The target, a type II toxin-antitoxin system toxin of the RelE/ParE family: MYRVEVKPSVWKDLRRLPAGMVARIRRWIDSLASNPFPNQCVKLSNAERLWRIRVGDYRIVYEVDTAARLVIVYYVRHRREVYRGI

The starting antibody Fv: VH: QVQLQQSGPRLVRPSQTLSLTCAISGDSISHMWYAWSWIRQSPSRGLEWLGRTYSQSPEYNDYAVSVKSRITVNPDTSRNQFTLQLNSVTPEDTALYYCAREGLGDSDSPGTFRYWGQGTLVTVSS VL: QSALTQPASVSGSPGQSITISCTGTSSDFGSYGYVSWYQQHPDKAPKVLLYEVSKRASGVSSRFSGSKSGNTASLTISGLQAEDQADYHCSSYTSSGLIVFGGGTKLTVL

The site combines a strand (R3 to V6) with a helical surface running from P8 to D30, where W11, L14 and I29 lie among the basic side chains of R15, R16 and R26. Heavy M32, W33, Y54 and L104 gather around W11, while light Y32, Y34 and Y93 cover R15 to P18.

Binder residues are labelled heavy or light and numbered sequentially along each chain; unlabelled residues are the target's. All structures and outcomes here are computed, and none comes from an assay. Each round is compared with the reference, the best design so far.

## Round 1: heavy M32G

Consider heavy M32G, which is predicted to weaken binding greatly. This CDR-H1 methionine lies against V4, V6 and I29, and its backbone hydrogen-bonds to W11. The variant has no reliable pose, plausibly because glycine leaves that hydrophobic patch uncovered and loosens the loop.

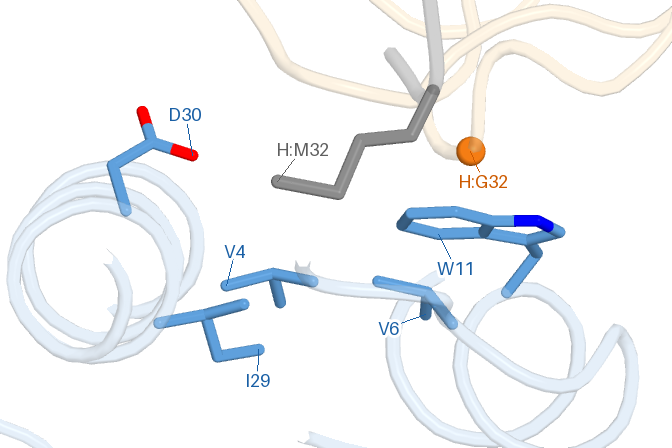
Heavy M32G beside V4, V6, W11, I29 and D30, with the old side chain gray, the new one orange and target residues blue. In every panel, a dashed line is a polar contact in that particular model; some don't hold up in repeat predictions, and the text doesn't count them.

## Round 2: light Y93E

The light Y93E variant is expected to be less able to bind. The CDR-L3 tyrosine rests against R15. Glutamate could in principle pair with that arginine, but no convincing pose emerges, so opposite charge alone seems insufficient here.

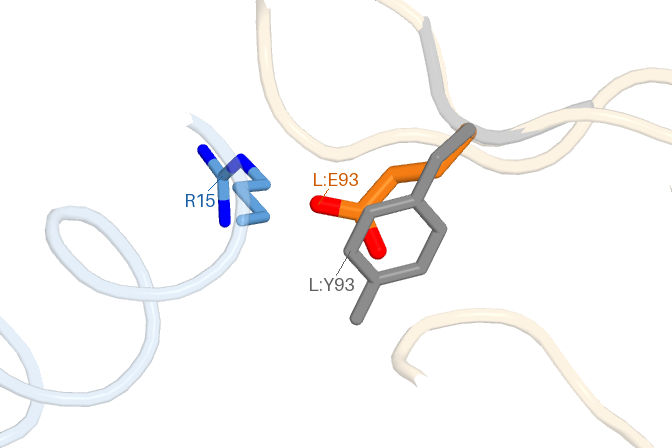
Light Y93E near R15, with the variant laid onto the reference pose.

## Round 3: heavy Y54E + light Y93H

With heavy Y54E + light Y93H, the binder is predicted to bind far less tightly. The tyrosines contact W11 and R15 respectively, and their replacements cannot be placed reliably. Glutamate is probably a poor partner for the indole of W11, though either substitution could be responsible.

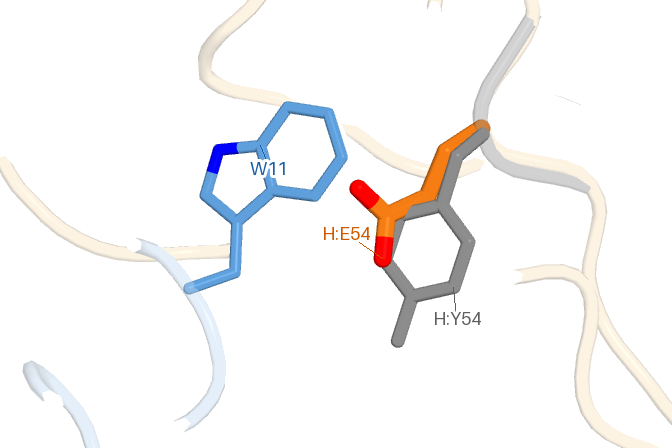
Heavy Y54E near W11, with the variant laid onto the reference pose.

## Round 4: heavy L104M + light G97W

The computed verdict on heavy L104M + light G97W is reduced binding. Heavy L104 in CDR-H3 leans on W11, while light G97 only grazes R15. The new pose is uncertain; methionine may fit less snugly, or tryptophan may crowd CDR-L3.

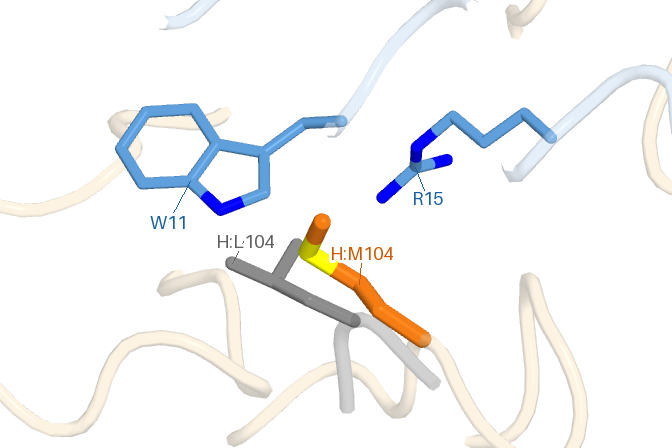
Heavy L104M beside W11 and R15.

## Round 5: light S96G

Here is the call for light S96G: predicted binding is sharply down. The serine hardly reaches R15 and the variant has no dependable pose, so contacts do not explain the loss. Glycine may make CDR-L3 too flexible.

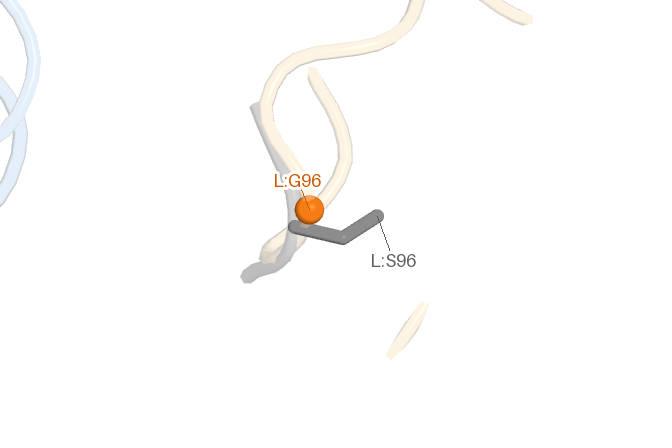
Light S96G, with no target residue close enough to draw.

## Round 6: heavy M32F + heavy L104F + light Y93E + light S96F

Heavy M32F + heavy L104F + light Y93E + light S96F: a worse binder, by prediction. These alter the side chains facing the V4/V6/I29 patch, W11 and R15 at once, leaving the pose unresolved. Light Y93E is already unfavorable alone, so the phenylalanines cannot be judged individually.

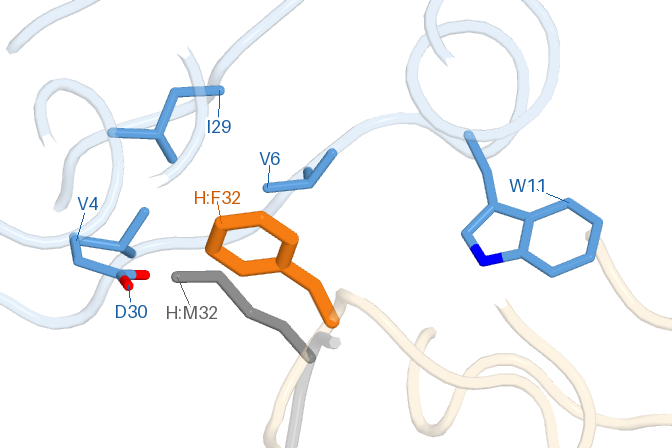
Heavy M32F beside V4, V6, W11, I29 and D30.

## Round 7: light Y93D

Consider light Y93D, which worsens modelled binding. As with glutamate, the ring against R15 is removed and no trustworthy pose results. In this background, an acid apparently cannot make up for the tyrosine's packing.

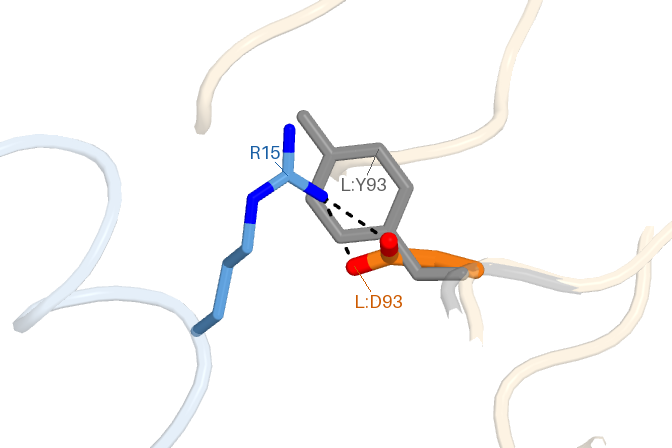
Light Y93D beside R15.

## Round 8: heavy P110Q

The heavy P110Q variant is expected to be better able to bind, and becomes the reference. The CDR-H3 proline only brushes R15, whereas glutamine hydrogen-bonds to the backbone of L14. That new anchor seems to outweigh the loss of light Y34's packing against R15.

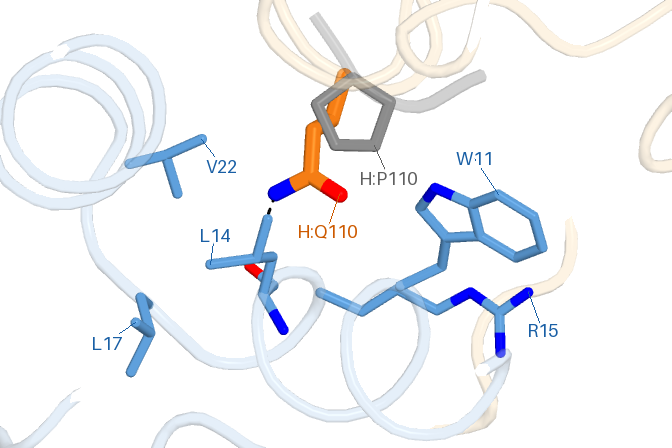
Heavy P110Q among W11, L14, R15, L17 and V22.

## Round 9: heavy M32I + heavy D106S + heavy Q110P + light Y93E

With heavy M32I + heavy D106S + heavy Q110P + light Y93E, predicted binding is much weaker. No pose is well defined. The set removes the charge that pairs heavy D106 with R26 and the amide that bonds to L14, and changes the side chains against V6, I29 and R15. Any of these could contribute.

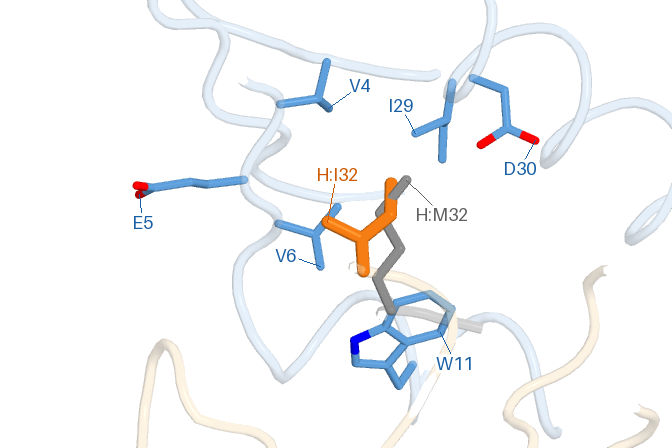
Heavy M32I beside V4, E5, V6, W11, I29 and D30.

## Round 10: heavy S30T + heavy L104W

The computed verdict on heavy S30T + heavy L104W is essentially unchanged binding, and neither is kept. Tryptophan retains the W11 contact and also reaches L14, while heavy position 30 makes no lasting contact either way. There seems to be room for a larger ring.

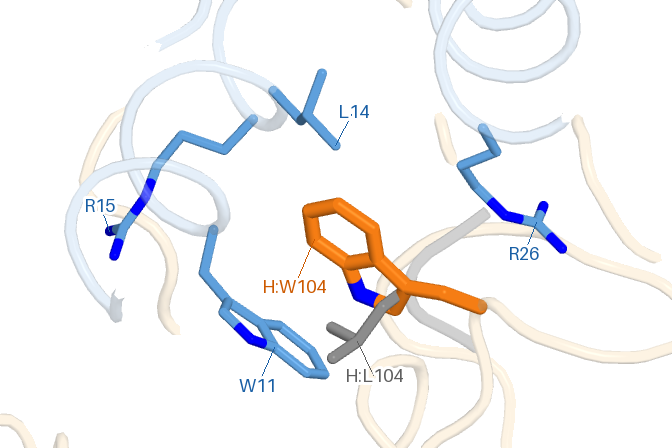
Heavy L104W among W11, L14, R15 and R26.

## Round 11: light Y93D

Here is the call for light Y93D, now alongside heavy Q110: predicted binding is about flat, so the reference stands. Aspartate forms a salt bridge with R15, and heavy Q110 gains packing against that arginine, while light Y34 loses its hydrogen bond to the L17 backbone. The glutamine may supply support that is missing in round 7.

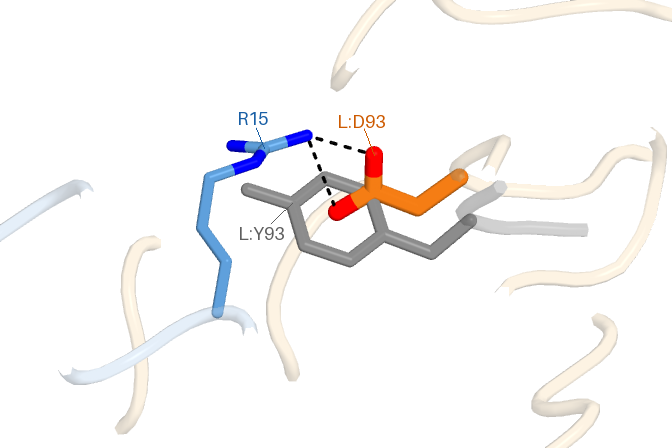
Light Y93D beside R15.

## Round 12: light Y32D

Light Y32D: a worse binder in the prediction. This CDR-L1 tyrosine spreads across R16, L17 and P18, whereas aspartate holds no persistent contact, suggesting that the spot needs a broad surface more than a charge. Elsewhere, R26 gains packing from heavy D106 but loses a hydrogen bond to the heavy G105 backbone.

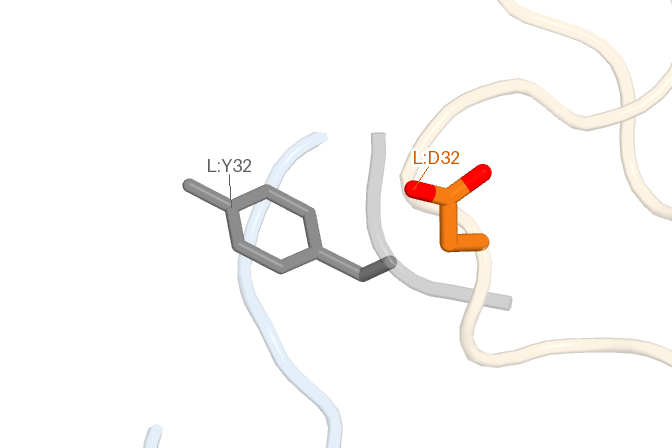
Light Y32D, with the old binder laid onto the new pose and no target residue close enough to draw.

## Round 13: heavy M32Y + heavy Q56K + heavy L104W + light Y93D

Consider heavy M32Y + heavy Q56K + heavy L104W + light Y93D, which greatly improves predicted binding and becomes the reference. Heavy Y32 lies along V4, E5 and V6 and hydrogen-bonds to D30, replacing methionine's contacts with V6, I29 and W11. Heavy W104 extends beyond W11 to L14, V22 and R26, and light D93 both packs and pairs with R15. Heavy K56, replacing a glutamine with no stable contact, sits near the like charge of R3.

Heavy A35 also meets W11, and heavy Y54 and S57 meet P8. Lost are the hydrogen bonds from heavy G105 to R26 and heavy Q110 to L14, and light E52's contact with A19. Broader aromatic packing plausibly outweighs these costs, but no single substitution can be credited.

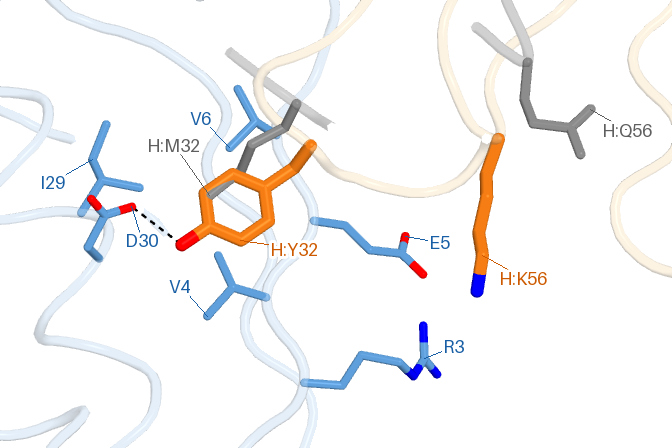
Heavy M32Y + heavy Q56K beside R3, V4, E5, V6, I29 and D30.

## Round 14: heavy S30T + light S95Y

The heavy S30T + light S95Y variant is expected to bind better, and both substitutions are carried forward. Heavy position 30 still makes no lasting contact, and light Y95 skims R15 and R16 where serine skims only R15. Heavy K56 gains packing against E5, so the benefit may be indirect; the local contacts explain little.

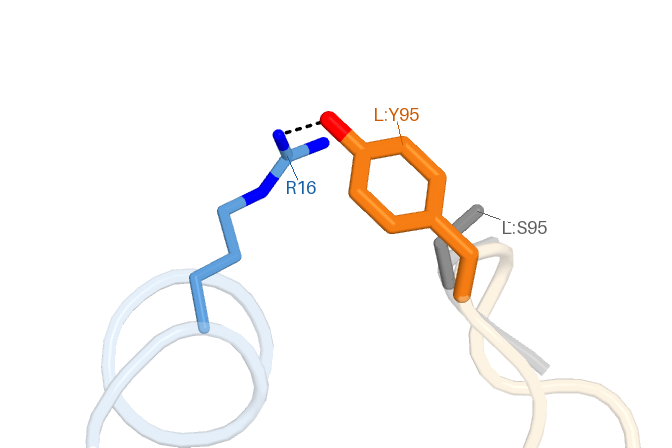
Light S95Y near R16.

## Round 15: heavy S107D

With heavy S107D, the binder is predicted to bind about as tightly, and the reference stays. Neither serine nor aspartate engages the target consistently from this CDR-H3 position, so the added charge presumably finds no partner.

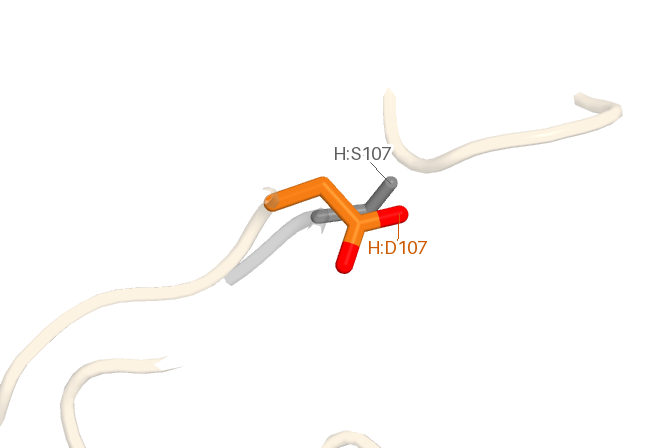
Heavy S107D, with no target residue close enough to draw.

## The resulting design

The best design is that of round 14, carrying heavy S30T + M32Y + Q56K + L104W + P110Q and light Y93D + S95Y. It is predicted to bind far better than the start, with a well-defined interface.

Its sequence: VH: QVQLQQSGPRLVRPSQTLSLTCAISGDSITHYWYAWSWIRQSPSRGLEWLGRTYSKSPEYNDYAVSVKSRITVNPDTSRNQFTLQLNSVTPEDTALYYCAREGWGDSDSQGTFRYWGQGTLVTVSS VL: QSALTQPASVSGSPGQSITISCTGTSSDFGSYGYVSWYQQHPDKAPKVLLYEVSKRASGVSSRFSGSKSGNTASLTISGLQAEDQADYHCSSDTYSGLIVFGGGTKLTVL

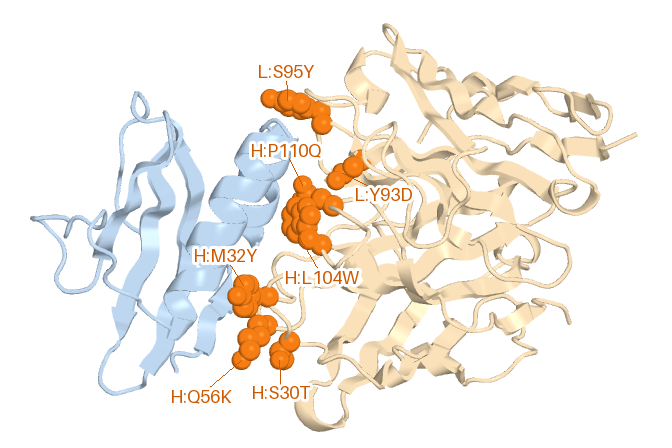
The whole final complex, with the target pale blue, the binder pale orange and side chains that differ from the start as orange spheres.

## What this target wants

The predictions favor aromatic cover over the hydrophobic center: tyrosine at heavy 32 along the strand, tryptophans at heavy 33 and 104 against L14 and R26, and tyrosine at heavy 54 over P8 and W11. Heavy Y32 and W33 also offer hydrogen bonds to D30. At the edge, heavy K56 ends up salt-bridged to E5, although it remains near R3.

Around R15, they favor glutamine at heavy 110, which reaches the helix backbone (at W11 in the final design), and tyrosine at light 32 across R16 to P18. Aspartate at light 93 pairs with R15, but is tolerated only in designs that also carry heavy Q110. They disfavor glycine at heavy 32 or light 96, and trading a well-packed tyrosine for an acid merely because an arginine is nearby.